The target is the chaperone NapD from Motilimonas, or possibly one domain of it: MSEVKEVHISSLVVYTSVEHVAAVAQAIEAMPEAEIYARDDQGKLVVVIENEGKKHILNTVETINQLDHVLNTSLVYHQVEELVSQCEEAQ

The starting binder is an antibody Fv with a heavy chain (HC) and a light chain (LC): VH: QVQLVQSGAEVKKPGSSVKVSCKASGGSFSNNLISWVRQAPGQGLEWMGGIILFVGLINYAQKFQGRVTITADESSAYMELSSLRSEDTAVYYCATHDPSVYTLALFYWGQGTLVTVSS VL: DIQMTQSPSTLSASVGDRVTITCRASQNIETSLAWYQQKPGKAPNLLIYKASNLHTGVPSRFSGSGSGTEFTLTISSLQPDDLATYYCQQYYLYSTFGQGTKVEVK

The site lies mostly on NapD's strands, where Val13, Tyr37, Val46, Val48, Val76 and Tyr77 offer hydrophobic and aromatic surface. Its charged residues include Glu29 in a helix, Glu35, Arg39, Lys44 and Glu50 in strands, and Asp40 and Asp41 in a loop. Numbering runs sequentially along each chain and follows no antibody scheme. All structures and outcomes here are computed predictions, plausible but untested by experiment.

The first candidate changes HC valine 55 to leucine, LC tyrosine 92 to asparagine and LC leucine 93 to glutamine, and it ranks far worse than the start. Originally, HC Val55 in CDR-H2 rests on NapD Val13 and Val76. In CDR-L3, LC Tyr92 lies against NapD Arg39 and hydrogen-bonds to it, while LC Leu93 meets NapD Arg39 and Asp40. The candidate cannot be placed reliably, so its new contacts are unknown. The start remains the working design.

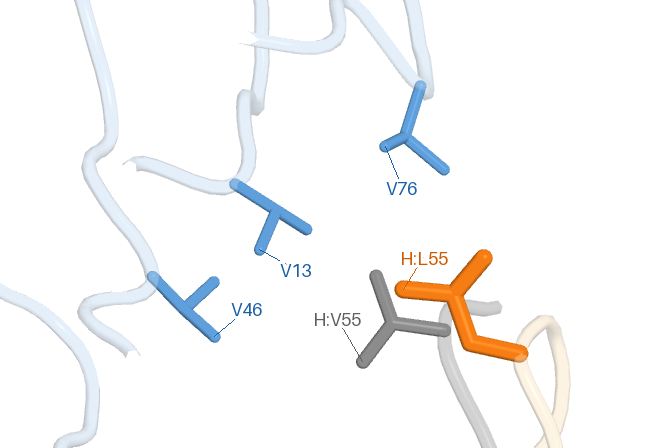
HC valine 55 (gray) to leucine (orange), overlaid on the earlier pose, with NapD Val13, Val46 and Val76 in blue. Here and below, any dashes link polar atoms that lie close in one sampled model; the text counts only contacts that most of the models share.

Changing only LC tyrosine 92 to threonine is predicted to weaken binding greatly. No dependable pose emerges, but a short, branched side chain probably cannot replace the broad ring that lies against NapD Arg39.

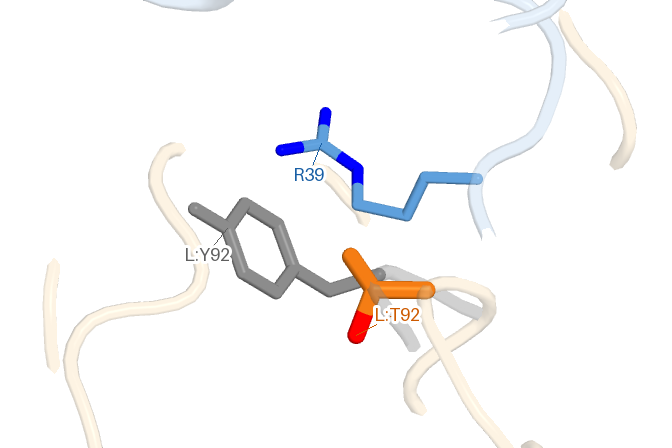
LC tyrosine 92 to threonine, overlaid on the earlier pose beside NapD Arg39.

With HC phenylalanine 54 to methionine and HC asparagine 59 to threonine, both in CDR-H2, predicted binding is about the same. The phenylalanine ring contacts NapD Ser11, Tyr37 and Val76, whereas methionine settles on NapD Tyr77, perhaps trading one hydrophobic contact for another. HC position 59 only grazes the target either way. Neither change is kept.

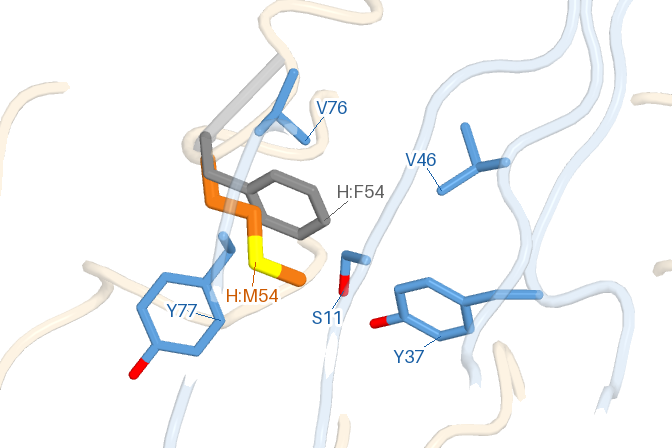
HC phenylalanine 54 to methionine among NapD Ser11, Tyr37, Val46, Val76 and Tyr77.

On its own, LC tyrosine 92 to asparagine ranks worse than the working design. Its contacts are unresolved. Asparagine can form hydrogen bonds but lacks the ring and its reach, which suggests that polarity alone does not suit NapD Arg39.

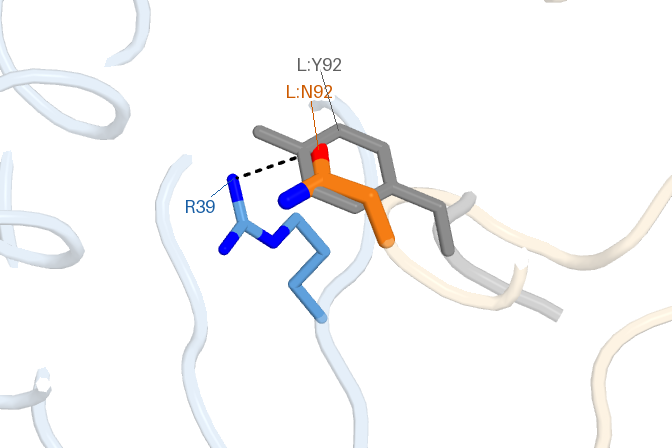
LC tyrosine 92 to asparagine beside NapD Arg39.

The next candidate pairs HC threonine 103 to asparagine with LC tyrosine 92 to serine, and predicted binding is weaker. HC Thr103 in CDR-H3 only brushes NapD Tyr37, so losing the ring beside NapD Arg39 is the likelier cause. However, the changes are not separated and the new pose is uncertain.

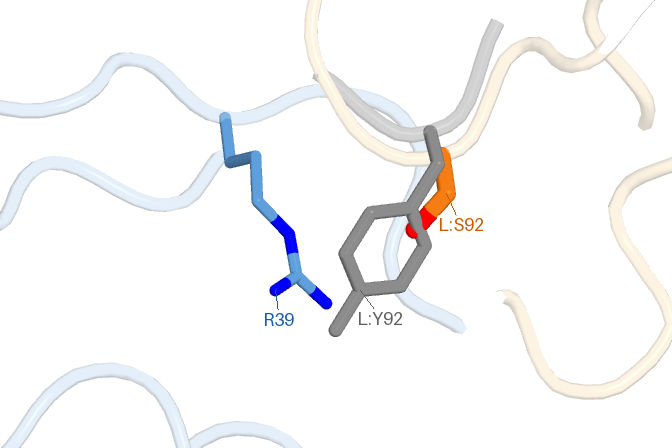
LC tyrosine 92 to serine beside NapD Arg39.

HC leucine 33 to alanine, in CDR-H1, is predicted to strengthen binding. Both side chains make only glancing contact with NapD Tyr37, so the contacts do not explain the gain. The smaller residue may leave its neighbors more room around that ring. HC Ala33 enters the working design.

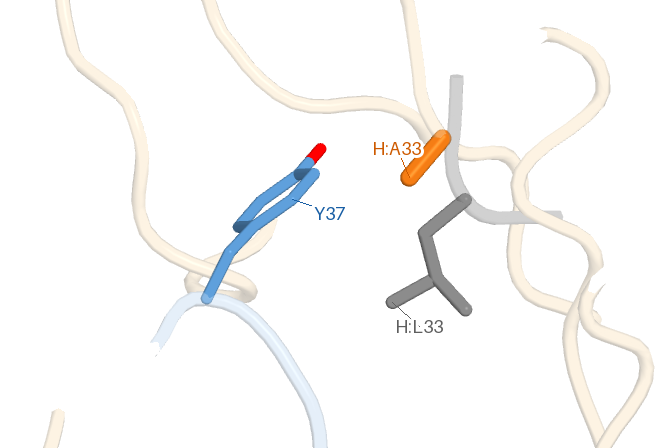
HC leucine 33 to alanine beside NapD Tyr37.

Changing HC tyrosine 102 to arginine, in CDR-H3, leaves the ranking essentially level. Tyrosine lies against NapD Ile9, Tyr37 and Val48. Arginine keeps the Val48 contact and forms a salt bridge with NapD Glu35, which plausibly offsets the lost packing. The working design retains tyrosine.

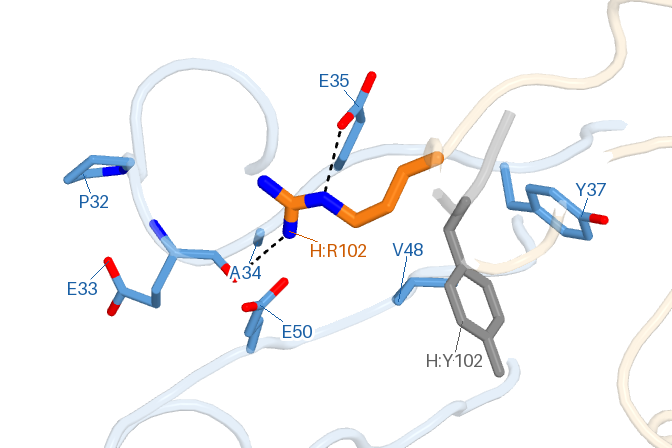
HC tyrosine 102 to arginine with NapD Glu35, Tyr37, Val48 and Glu50.

A candidate combining HC leucine 57 to methionine with LC serine 32 to lysine ranks better. In CDR-H2, HC Leu57 only skims the target in the working design, while the longer, flexible methionine rests on NapD Asp40 and Lys44. In CDR-L1, LC Ser32 has no lasting contact, but lysine reaches a salt bridge with NapD Glu29 and a hydrogen bond to the backbone of NapD Ile36. These gains appear to outweigh placing a positive charge near NapD Arg39. Their separate contributions are unknown, and both changes carry forward.

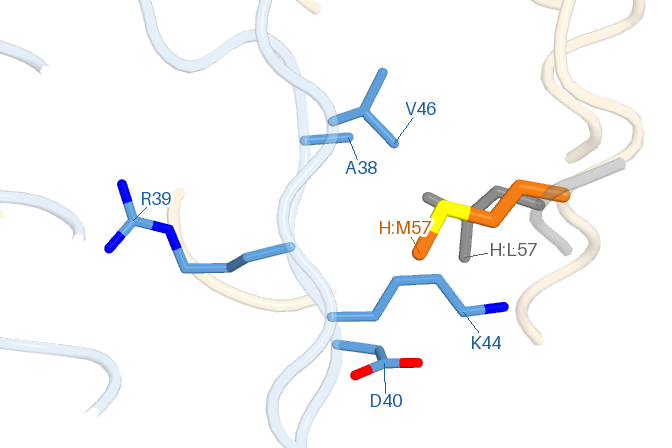
HC leucine 57 to methionine with NapD Ala38, Arg39, Asp40, Lys44 and Val46.

LC tyrosine 94 to histidine, in CDR-L3, has little effect on predicted binding. Tyrosine covers NapD Asp40 and Asp41 and hydrogen-bonds to the side chain and backbone of the latter, while histidine hardly reaches the loop. Shifts elsewhere may compensate: HC Met57 gains contact with NapD Arg39, HC His97 packs against NapD Tyr37, and LC Lys32 no longer sits close to that arginine. The change is not adopted.

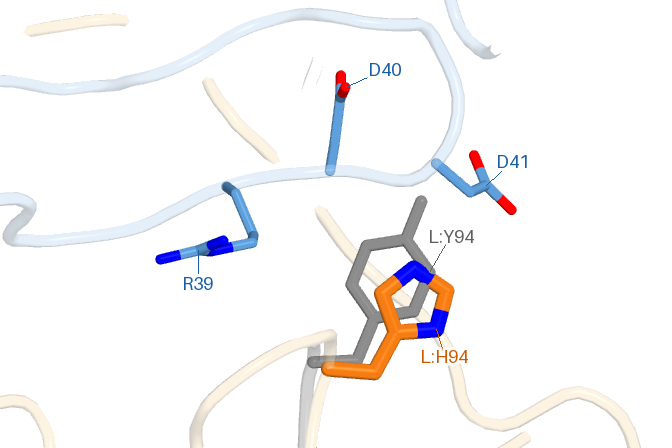
LC tyrosine 94 to histidine beside NapD Arg39, Asp40 and Asp41.

Together, HC asparagine 31 to alanine, HC isoleucine 52 to glutamine and HC leucine 104 to glycine are predicted to weaken binding sharply. In the working design, HC Asn31 hydrogen-bonds to NapD Gln79, HC Ile52 presses on NapD Tyr37, and HC Leu104 covers NapD Tyr37 and Ala38. The candidate has no trustworthy pose. Loss of hydrophobic cover around that tyrosine is a reasonable explanation, though no single change can be blamed.

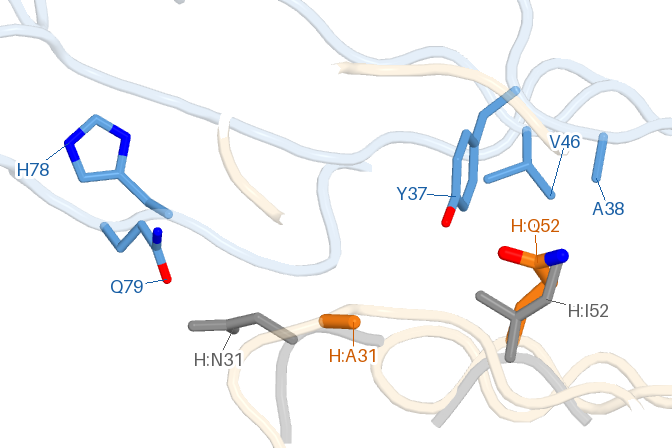
HC isoleucine 52 to glutamine and HC asparagine 31 to alanine with NapD Tyr37, Ala38, Val46, His78 and Gln79.

With HC asparagine 32 to arginine, HC histidine 97 to aspartate and LC tyrosine 94 to phenylalanine, predicted binding is stronger. HC position 32 stays at the margin of NapD Tyr37. In CDR-H3, HC Asp97 turns a faint contact with that tyrosine into a hydrogen bond, as suits a carboxylate near a hydroxyl. LC Phe94 gives up the hydrogen bonds to NapD Asp41 but still covers the loop, and HC Tyr102 gains packing and a hydrogen bond with NapD Glu50. The new bonds may explain the gain, but no change is isolated. All three join the working design.

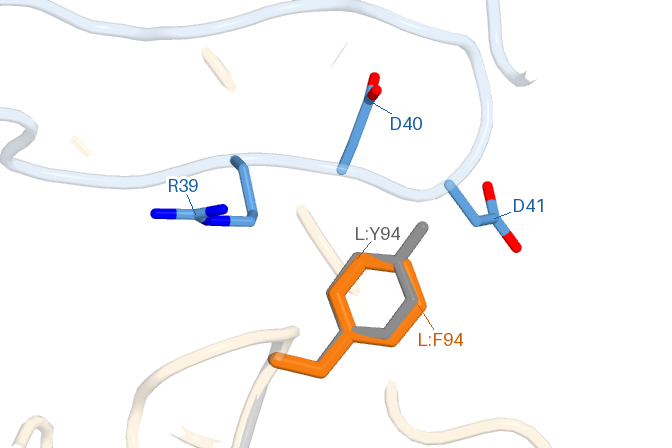
LC tyrosine 94 to phenylalanine beside NapD Arg39, Asp40 and Asp41.

Another candidate changes HC asparagine 59 to aspartate, HC leucine 104 to phenylalanine and LC leucine 93 to methionine, and it ranks worse. LC Met93 preserves leucine's contacts, while HC Phe104 keeps NapD Tyr37 but loses NapD Ala38. HC Asp59 puts a negative charge in light contact with NapD Asp40. Either poorer fit or repulsion could contribute.

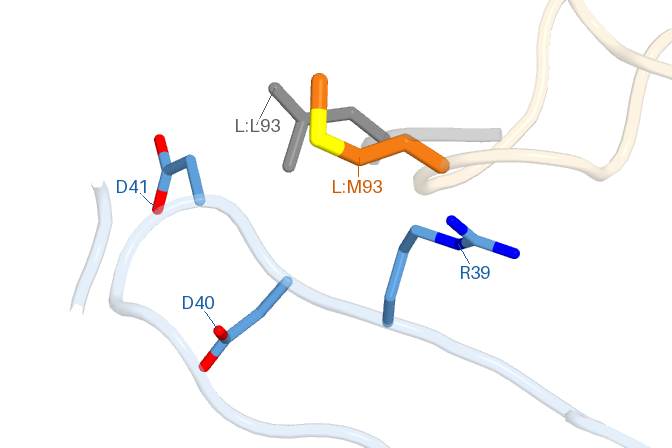
LC leucine 93 to methionine beside NapD Arg39, Asp40 and Asp41.

Pairing HC tyrosine 102 to arginine with LC phenylalanine 94 to tyrosine leaves predicted binding much as it is. Arginine replaces the hydrogen bond to NapD Glu50 with salt bridges to NapD Glu35 and Glu50, and LC Tyr94 regains its bonds to NapD Asp41. The cost of taking these polar groups out of water may cancel the benefit. The working design is unchanged.

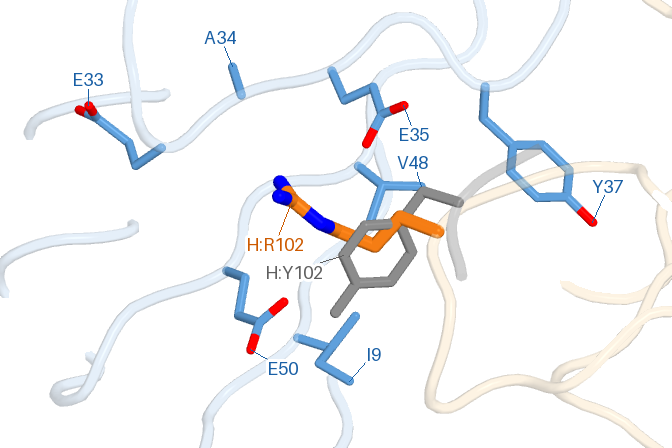
HC tyrosine 102 to arginine with NapD Ile9, Glu35, Tyr37, Val48 and Glu50.

The combination of HC asparagine 31 to aspartate, LC tyrosine 92 to proline and LC leucine 93 to phenylalanine ranks far worse. HC Asp31 loses asparagine's contacts with NapD Tyr77 and Gln79. Proline, which has neither an aromatic ring nor a backbone amide hydrogen, loses the packing and hydrogen bonds at NapD Arg39, and LC Phe93 shifts from the acidic loop toward NapD Ala38. HC Phe54 and Tyr102 also lose NapD Tyr77 and Glu50, respectively. Although HC Asn59 gains contacts with NapD Arg39 and Asp40, the pattern suggests a broadly disturbed interface.

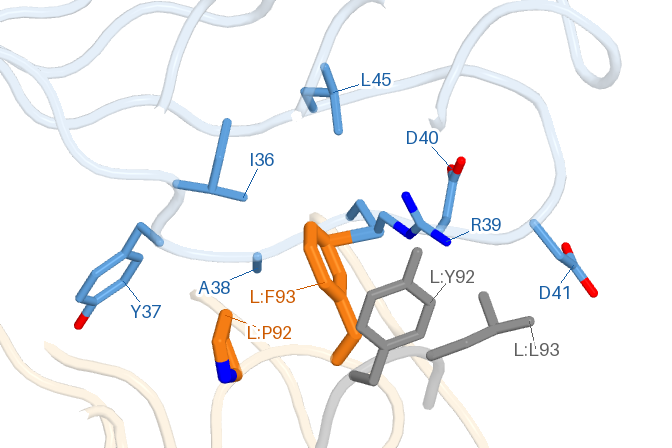
LC leucine 93 to phenylalanine and LC tyrosine 92 to proline along NapD Ile36 through Asp41.

With HC leucine 53 to proline and LC phenylalanine 94 to tyrosine, the ranking is about the same. HC position 53 in CDR-H2 makes no persistent target contact in either form. LC Tyr94 again hydrogen-bonds to NapD Asp41, while HC Tyr102 loses its packing against NapD Glu50, possibly an even exchange. Neither change is kept.

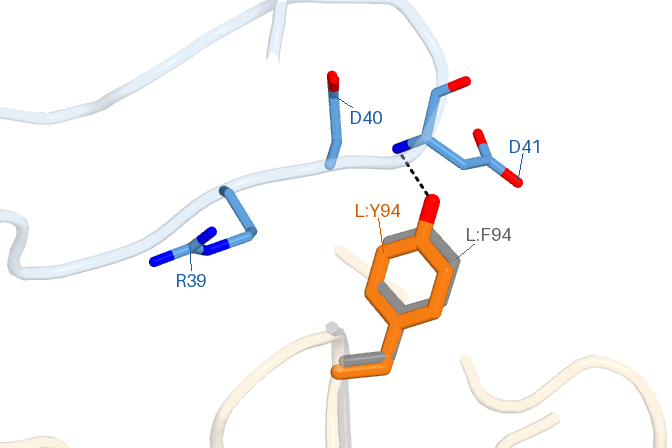
LC phenylalanine 94 to tyrosine beside NapD Arg39, Asp40 and Asp41.

The best design overall carries HC Arg32, Ala33, Met57 and Asp97 with LC Lys32 and Phe94. It ranks far better than the start, and its interface is predicted with moderate confidence.

Its sequence is: VH: QVQLVQSGAEVKKPGSSVKVSCKASGGSFSNRAISWVRQAPGQGLEWMGGIILFVGMINYAQKFQGRVTITADESSAYMELSSLRSEDTAVYYCATDDPSVYTLALFYWGQGTLVTVSS VL: DIQMTQSPSTLSASVGDRVTITCRASQNIETKLAWYQQKPGKAPNLLIYKASNLHTGVPSRFSGSGSGTEFTLTISSLQPDDLATYYCQQYYLFSTFGQGTKVEVK

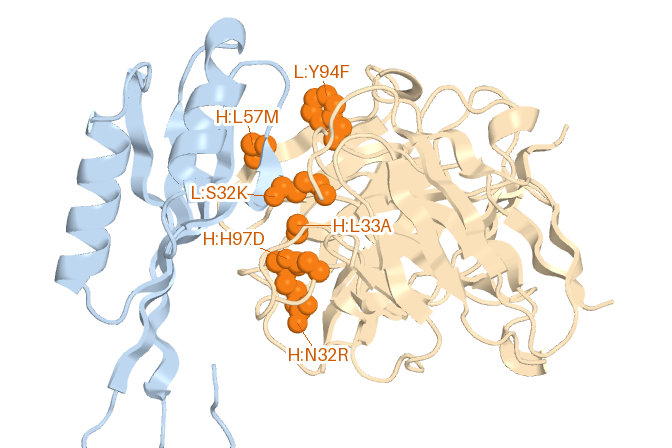
The whole final complex, with NapD in pale blue, the binder in pale orange and side chains that differ from the start as orange spheres.

The predictions most clearly favor tyrosine at LC position 92, packed against and hydrogen-bonded to NapD Arg39. Every candidate that replaces it ranks worse, including those with threonine or asparagine as the only change. Around NapD Tyr37, they favor a small alanine at HC position 33 and, on the evidence of combined changes, aliphatic HC Ile52 and Leu104 with a hydrogen-bond acceptor, aspartate, at HC position 97. Lysine at LC position 32, facing NapD Glu29, is favored jointly with methionine at HC position 57. HC Asn31, HC Val55 and LC Leu93 also line the modelled interface, though none is tested alone.

Other positions appear more tolerant: HC 54 takes phenylalanine or methionine, HC 102 takes tyrosine or arginine, and LC 94 accepts several aromatic rings without needing hydrogen bonds to NapD Asp41. The predictions argue against replacing LC Tyr92, stripping hydrophobic cover from NapD Tyr37, or assuming that an extra salt bridge or hydrogen bond must improve a design.